The target, a replication protein A 14 kDa subunit B-like protein from flowering plants: MDTSSPSVFVNAELLRVHIGKKVRAVVHVIQSDGEITTGKSTDEHQLIVKGLPHVSLMSYVEVIGIAESDQSIRAETWTNFGNTFDTQSYNQVCQLANGEFKGLFL

The starting binder, a 125-residue nanobody: EVQLVESGGGLVQPGGSLRLSCAASRFTFSRVDMYWVRQAPGKGLEWVSEINPSGGRTKYPDSVKGRFTISRDNAKNTLYLQMNSLRPEDTAVYYCAALGIIYDPDGRPGPGVYRGQGTLVTVSS

A model of the two together, with the target as the first chain:
Amino acid sequence: MDTSSPSVFVNAELLRVHIGKKVRAVVHVIQSDGEITTGKSTDEHQLIVKGLPHVSLMSYVEVIGIAESDQSIRAETWTNFGNTFDTQSYNQVCQLANGEFKGLFL
Amino acid sequence: EVQLVESGGGLVQPGGSLRLSCAASRFTFSRVDMYWVRQAPGKGLEWVSEINPSGGRTKYPDSVKGRFTISRDNAKNTLYLQMNSLRPEDTAVYYCAALGIIYDPDGRPGPGVYRGQGTLVTVSS
């Protein structure tokens, strides 16, 4: 059976433990040239997304793709969330999904 | 105001089957990953199954793989868990859960963690 995981929710600090894996992250876009998008993860650290088409600056974009380094993702799919997004709650989801999934349901 | 309501629990003999349902409302059910988790008496929560928005990708831990099947009907906003070949160790309260990016009825995304009140499954002779 294909056991491919769903993408793991990450922010930039969590990316380094998932290199080579499919991840899901949200980037707040600072620069986009149609190939490379640079911005901030929801934890305010830099995030580089490769293979993302040109997107509006200051957009929050969810990216699902392969973590290539401790600060980069090669995009496979993406969704533009517009200019507002609750980054603090997203970081909480990331923490719970990566270490304390059980604690959510105590 | 996400709402998740589980049903279908009950008493069943070992080897039997049950089908759990979870009615979802006040969010865009068809766009979110859904989960079943369970809590045996006196134990912590255990992940039981996961299904993606389209229903085309599912995942199970070894403890239930081959016996449990998660499915969803996006037209009815309902999540299901078919449990076959039940064992006494499957006795637990079963919860339906949504974790991740949740879309409100207007289609706006926001992160969230939600679960229902649970439904009790007892597997006993």

The site was largely hydrophobic, combining the target's helical S89, Y90, V93 and L96 with F81 on a strand and F85 on a loop. The nanobody covered it with its third binding loop, CDR3, while D33 in CDR1 formed a salt bridge with target R24. Residues are numbered sequentially along each chain, without an antibody scheme.

Every structure and binding effect described here was predicted by computer, and none was measured. All swaps were in the binder, and each variant was compared with its parent, the best design up to that point.

P111->V left computed binding about the same. In CDR3, valine packed against target F85, D86, S89 and Y90 just as proline had, and binder I101 added a contact with target E62. Another compact side chain seemed able to replace the ring, but the parent stayed.

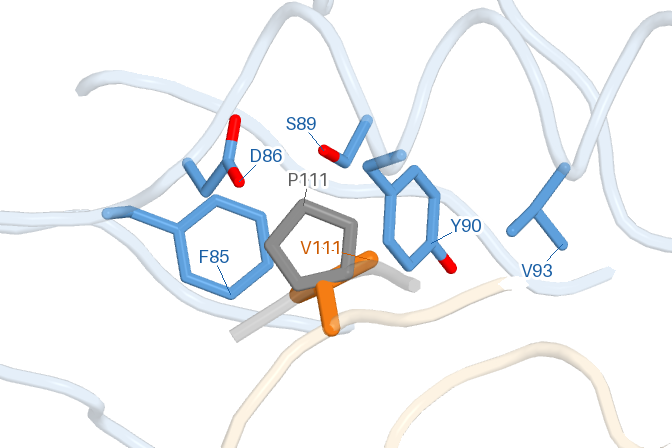
P111->V, with the old side chain in gray, the new one in orange, and target F85, D86, S89, Y90 and V93 in blue. In every panel, a dashed line is a polar contact in that particular model; the description keeps to bonds found in a majority of the models.

I101->F + P111->A sent computed binding sharply down. Binder I101 had nestled against an aromatic cluster, target F81, F85 and Y90, part of which P111 also touched. The variant had no reliable bound structure, so neither CDR3 swap could be singled out.

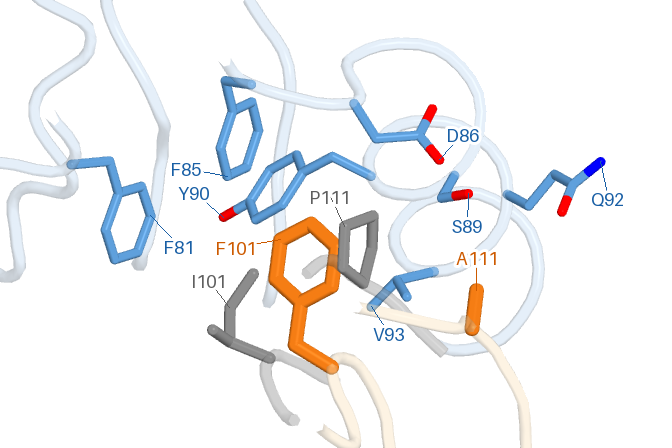
I101->F + P111->A beside target F81, F85, S89 and Y90.

With Y103->V, computed binding fell steeply. This CDR3 tyrosine had rested on target F81, and with valine the nanobody could not be placed with confidence. A short, branched side chain may have lacked the reach and flat face needed to meet that ring.

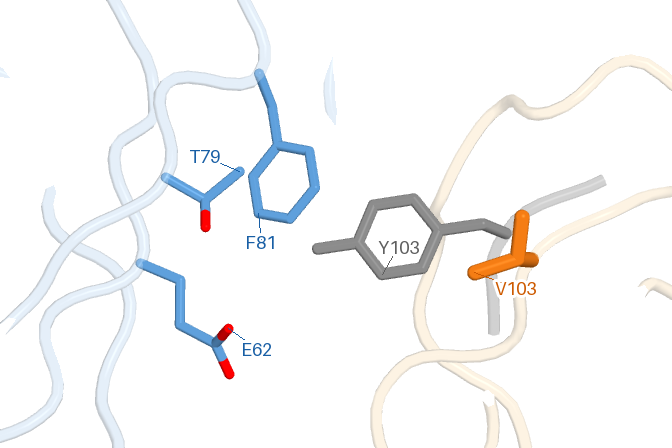
Y103->V near target E62, T79 and F81.

P111->A + V113->F raised computed binding by a wide margin. Alanine kept target S89 and Y90 while letting go of F85 and D86. Further along CDR3, valine had touched target L96, and phenylalanine reached both L96 and the target's F101. Binder Y35 also gained packing on target L104, and binder K59 a hydrogen bond to that residue's backbone. The ring's wider hydrophobic coverage was a plausible cause, though neither swap was tested alone. This variant became the parent.

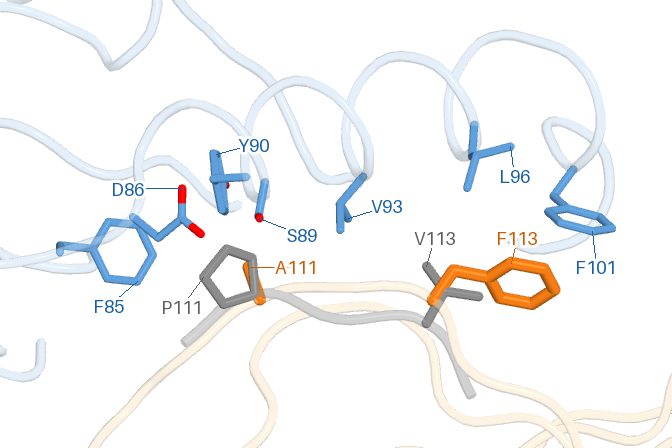
P111->A + V113->F with target S89, Y90, L96 and F101.

R57->S, in CDR2, made little difference to computed binding. Arginine had sat close to the like charge of target R24, whereas serine made no lasting contact, and binder Y103 picked up packing on target F81. Relieving the possible repulsion apparently mattered little, and the swap was not kept.

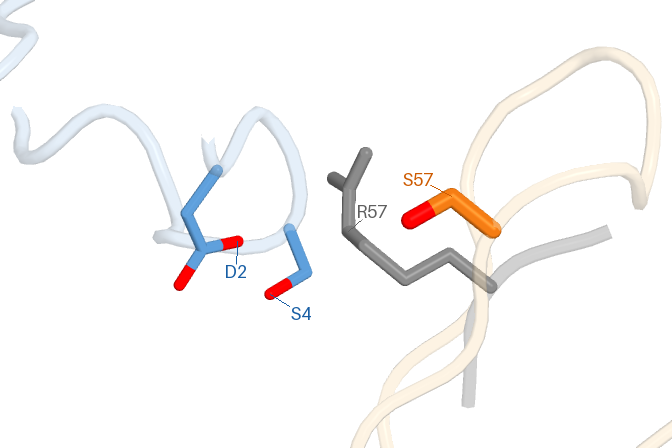
R57->S near target D2 and S4.

After I101->W, computed binding dropped far below the parent's. Isoleucine's fit against target F81, F85 and Y90 gave way to an uncertain placement of the whole nanobody. Aromatic neighbors can suit tryptophan, but this cluster probably lacked room for its double ring.

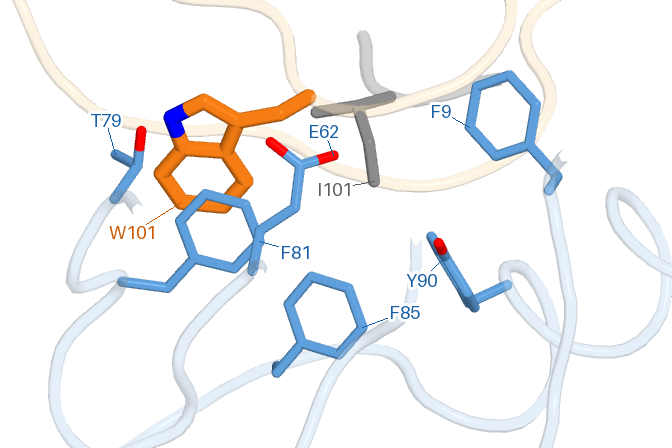
I101->W among target F9, F81, F85 and Y90.

L99->V + G112->V, both in CDR3, brought a large fall in computed binding. Leucine had packed against target V93 and F105, while glycine only grazed V93. No dependable complex emerged. Lost reach at 99 or crowding at 112 could each have been responsible.

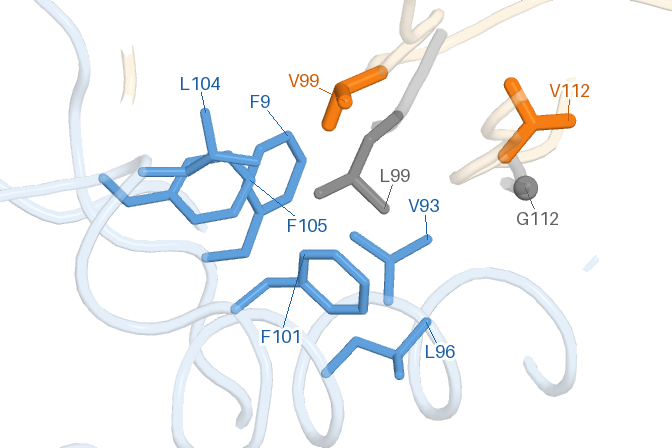
L99->V + G112->V beside target V93, L96 and F105.

For Y35->L + A111->H, computed binding went down heavily. The CDR1 tyrosine had lain against target L104, and the alanine against target S89 and Y90. One side chain shrank while the other grew larger and more polar, but without a trustworthy structure their effects could not be separated.

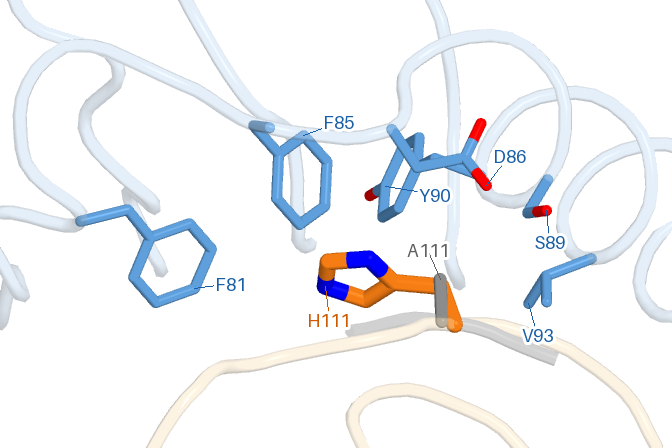
A111->H near target F85, S89 and Y90, with the variant laid onto the parent's pose.

L99->I + G112->R cut computed binding severely. The parent's leucine met target V93 and F105, with glycine just brushing V93, but the new contacts could not be established. Isoleucine branches closer to the backbone than leucine, and arginine brings bulk and charge where there had been no side chain, so either might have spoiled the fit.

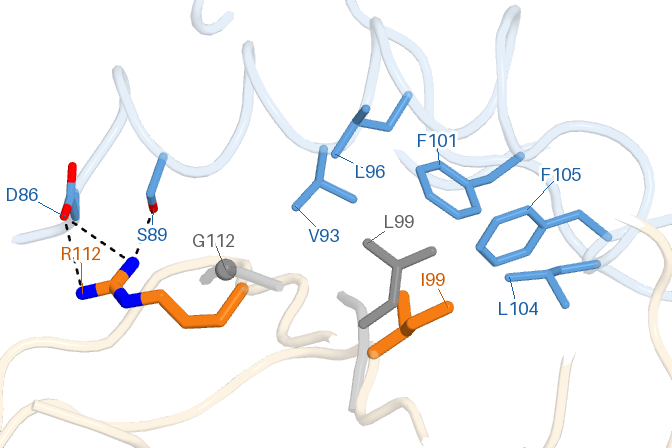
L99->I + G112->R with target S89, V93, L96 and F105.

Y35->L + G112->W also took computed binding a long way down. No convincing arrangement replaced the one with binder Y35 on target L104 and binder G112 beside target V93. Every variant that replaced this glycine had fared badly, suggesting tight space or a need for its flexible backbone, though each carried another swap.

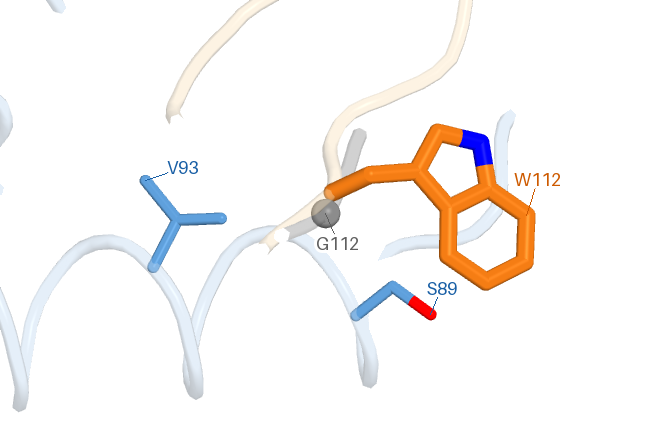
G112->W next to target S89 and V93.

With Y35->L alone, computed binding went up. Leucine kept tyrosine's contact with target L104. Binder W47 gained packing on target F101, and binder N52 and S54 formed hydrogen bonds to the backbone of target D2. Meanwhile, binder D33 lost its salt bridge to target R24, and binder L45 its contact with target F101. The smaller, nonpolar side chain may have let the surfaces settle together better. This became the parent, and it pointed to A111->H and G112->W as the likely trouble in the earlier pairs.

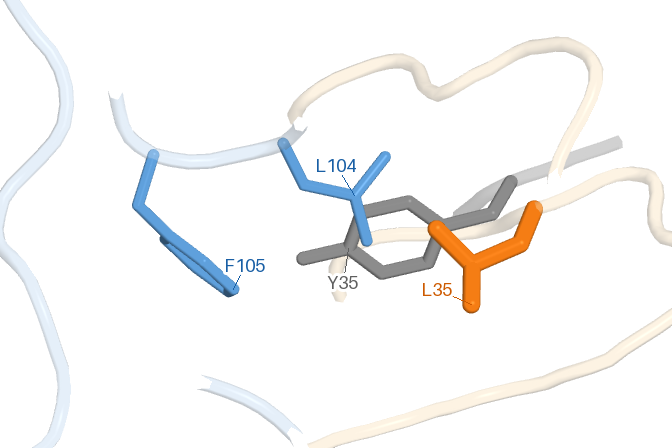
Y35->L beside target L104 and F105.

K59->L held computed binding roughly level. The CDR2 lysine had hydrogen-bonded to the backbone of target G103 and L106 and packed on L104, and leucine retained only the packing. Those bonds may have added little, since water competes for such partners, or leucine's hydrophobicity may have offset their loss. Lysine stayed.

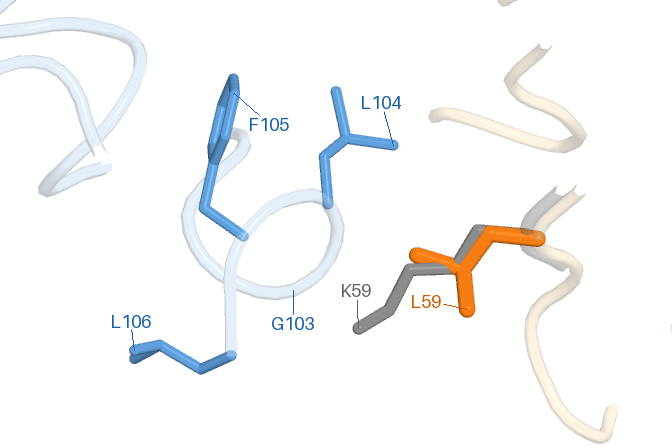
K59->L alongside target G103, L104, F105 and L106.

G56->T + G110->W moved computed binding up. Binder G56, in CDR2, had skimmed target M1, D2 and T3, and G110, in CDR3, had lightly touched target F85. Neither replacement made a persistent contact. Binder R57 gained a hydrogen bond to the backbone of target T3, while binder N52 and S54 lost theirs to the backbone of target D2. These contacts did not explain the gain, but both swaps passed into the new parent.

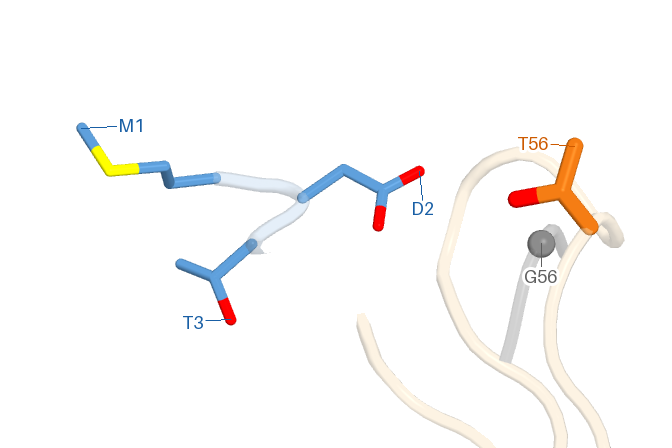
G56->T near target M1, D2 and T3.

I101->F + D104->F lowered computed binding greatly. The binder's new F101 kept target F81, F85 and Y90 and added F9, R24 and E62, while CDR3 position 104 had no stable contact before or after. Binder A111 lost target S89, and binder K59 its bond to target G103. As with the other enlargements of I101, crowding seemed likely despite the added contacts, although removing the aspartate's charge could also have mattered.

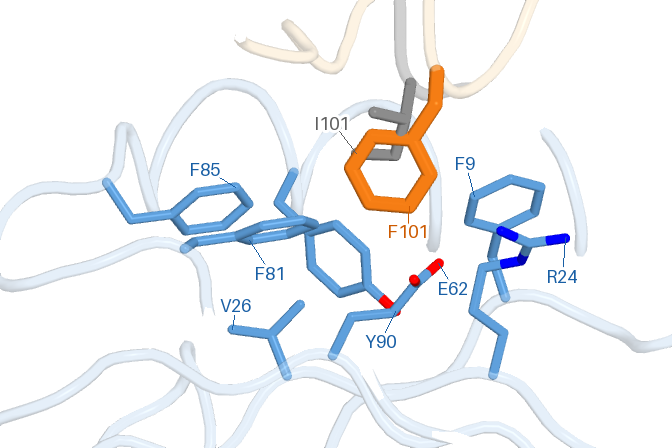
I101->F among target F9, R24, E62, F81, F85 and Y90.

With R57->T + L99->F, computed binding plunged. Threonine gave up arginine's hydrogen bond to target T3 and its packing on S4. Phenylalanine kept leucine's partners, target V93, L96, F101 and F105, and added A97 and L104. However, binder I101 came off target F85, and binder K59 lost its bonds to target G103 and L106. Since R57 had been replaceable in an earlier parent, the likelier cause was the ring at 99 pushing other contacts apart.

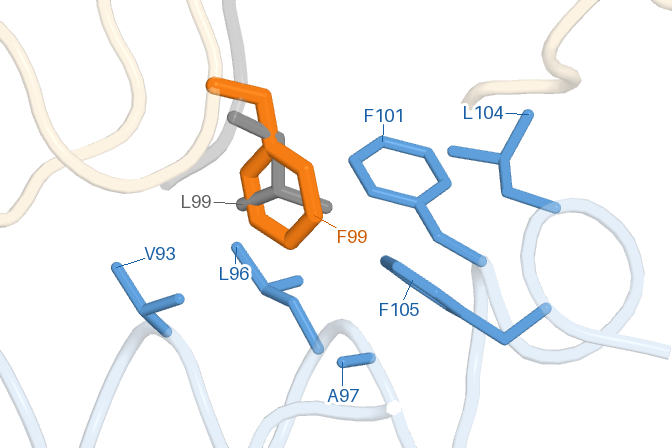
L99->F among target V93, L96, A97, F101, L104 and F105.

L99->F + G100->Q drove computed binding far down. Leucine had occupied the same hydrophobic patch, and the adjacent glycine had made glancing contact with target F9 and V93. The variant yielded no credible complex. Enlarging neighboring CDR3 residues, one with a polar amide, may have overfilled this nonpolar spot.

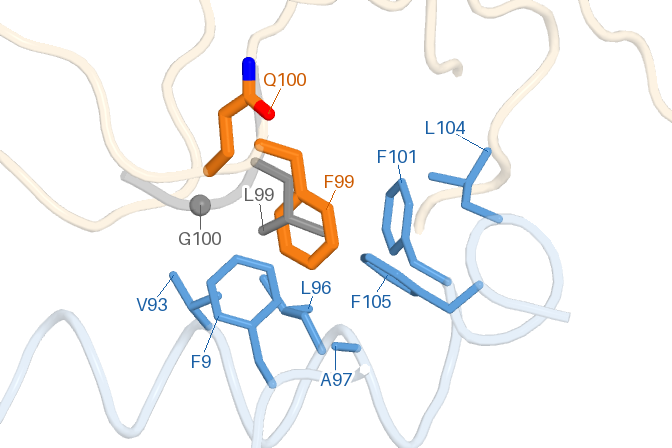
L99->F + G100->Q with target F9, V93, L96 and F105.

P53->F + R57->Y left computed binding essentially unchanged. Proline's faint contact with target M1 and D2 disappeared, and tyrosine only brushed target T3, S4 and P6, where arginine had bonded to T3 and packed on S4. These CDR2 contacts with the target's N-terminus appeared to contribute little, and the parent was retained.

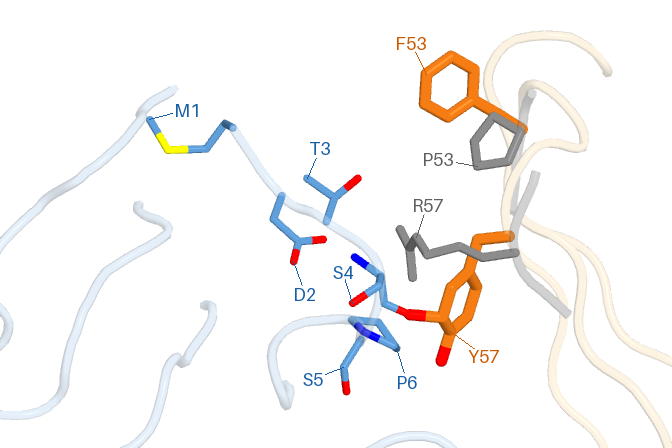
P53->F + R57->Y along target M1, D2, T3, S4 and P6.

After P109->W, computed binding was much lower. The CDR3 proline had leaned on target F81, and tryptophan touched both F81 and F85. Elsewhere, binder R57 lost its backbone bond to target T3, and binder K59 those to target G103 and L106. Such bonds had been expendable in other variants, so their loss probably signaled a wider disturbance from the bulky ring or the loss of proline's rigidity.

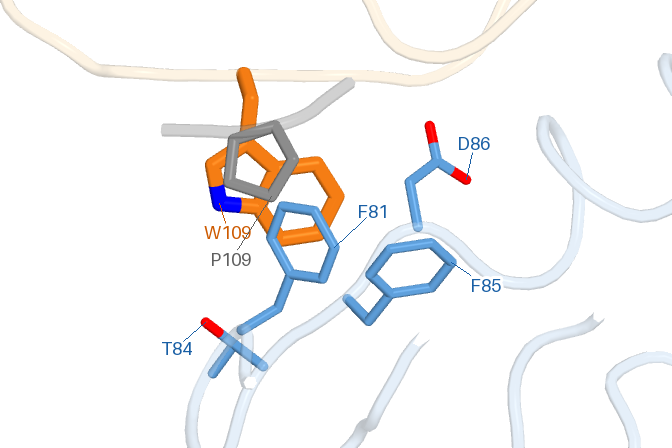
P109->W beside target F81, T84, F85 and D86.

A111->W produced a steep drop in computed binding. Tryptophan extended alanine's contacts with target S89 and Y90 to F81, F85 and V93, and the nanobody shifted. Binder E46, P109 and F113 gained target F101, T79 and V93, respectively, while binder V37 lost target F101, and binder R57 and K59 lost bonds to target T3 and G103. The large ring seemed to fit only by displacing the binder.

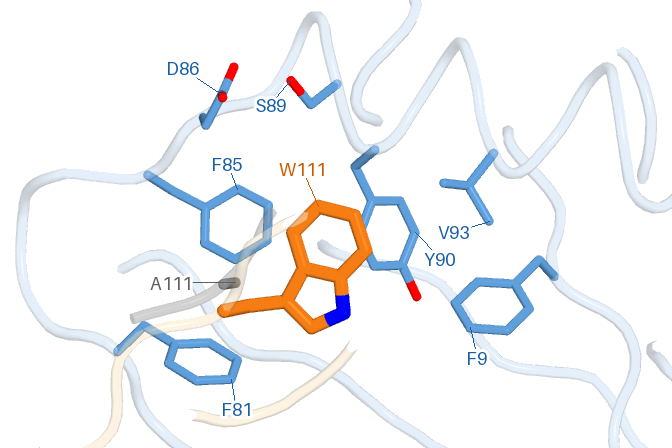
A111->W with target F81, F85, S89, Y90 and V93, the parent laid onto the new pose.

The best design carried Y35->L + G56->T + G110->W + P111->A + V113->F. Its computed binding was far above the start's, and its interface was predicted with confidence.

Its sequence: EVQLVESGGGLVQPGGSLRLSCAASRFTFSRVDMLWVRQAPGKGLEWVSEINPSGTRTKYPDSVKGRFTISRDNAKNTLYLQMNSLRPEDTAVYYCAALGIIYDPDGRPWAGFYRGQGTLVTVSS

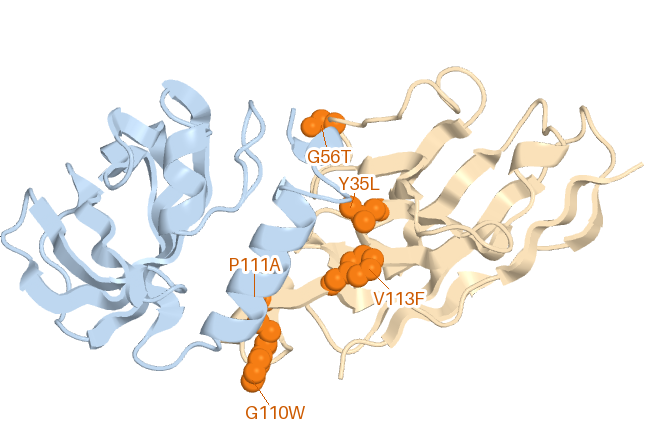
The whole final complex, with the target in pale blue, the binder in pale orange and side chains that differ from the start as orange spheres.

Against this target, the predictions favored hydrophobic side chains of closely matched size, chiefly in CDR3. Binder L99 suited target V93, L96, F101 and F105, and binder I101 suited the cluster of target F81, F85 and Y90, with binder P109 also resting on F81. A compact residue at 111 fitted against target S89 and Y90, best as alanine paired with F113, whose ring reached target L96 and F101.

The target's C-terminal stretch offered a second hydrophobic surface. Leucine was favored over tyrosine at binder position 35 against target L104, and the framework's V37, L45 and W47 gathered around target F101. Binder R57 and K59 supplied hydrogen bonds but could be exchanged with little predicted effect, while T56 and W110 helped as a pair for no evident reason.

The predictions argued against aromatic rings at binder positions 99 and 101, bulky residues at 109 and 111, and shortening Y103 to valine. They also favored keeping G100, G112 and the exact shape of L99, though that evidence came only from paired swaps. In the center of this site, a larger side chain often touched more of the target while computed binding went down.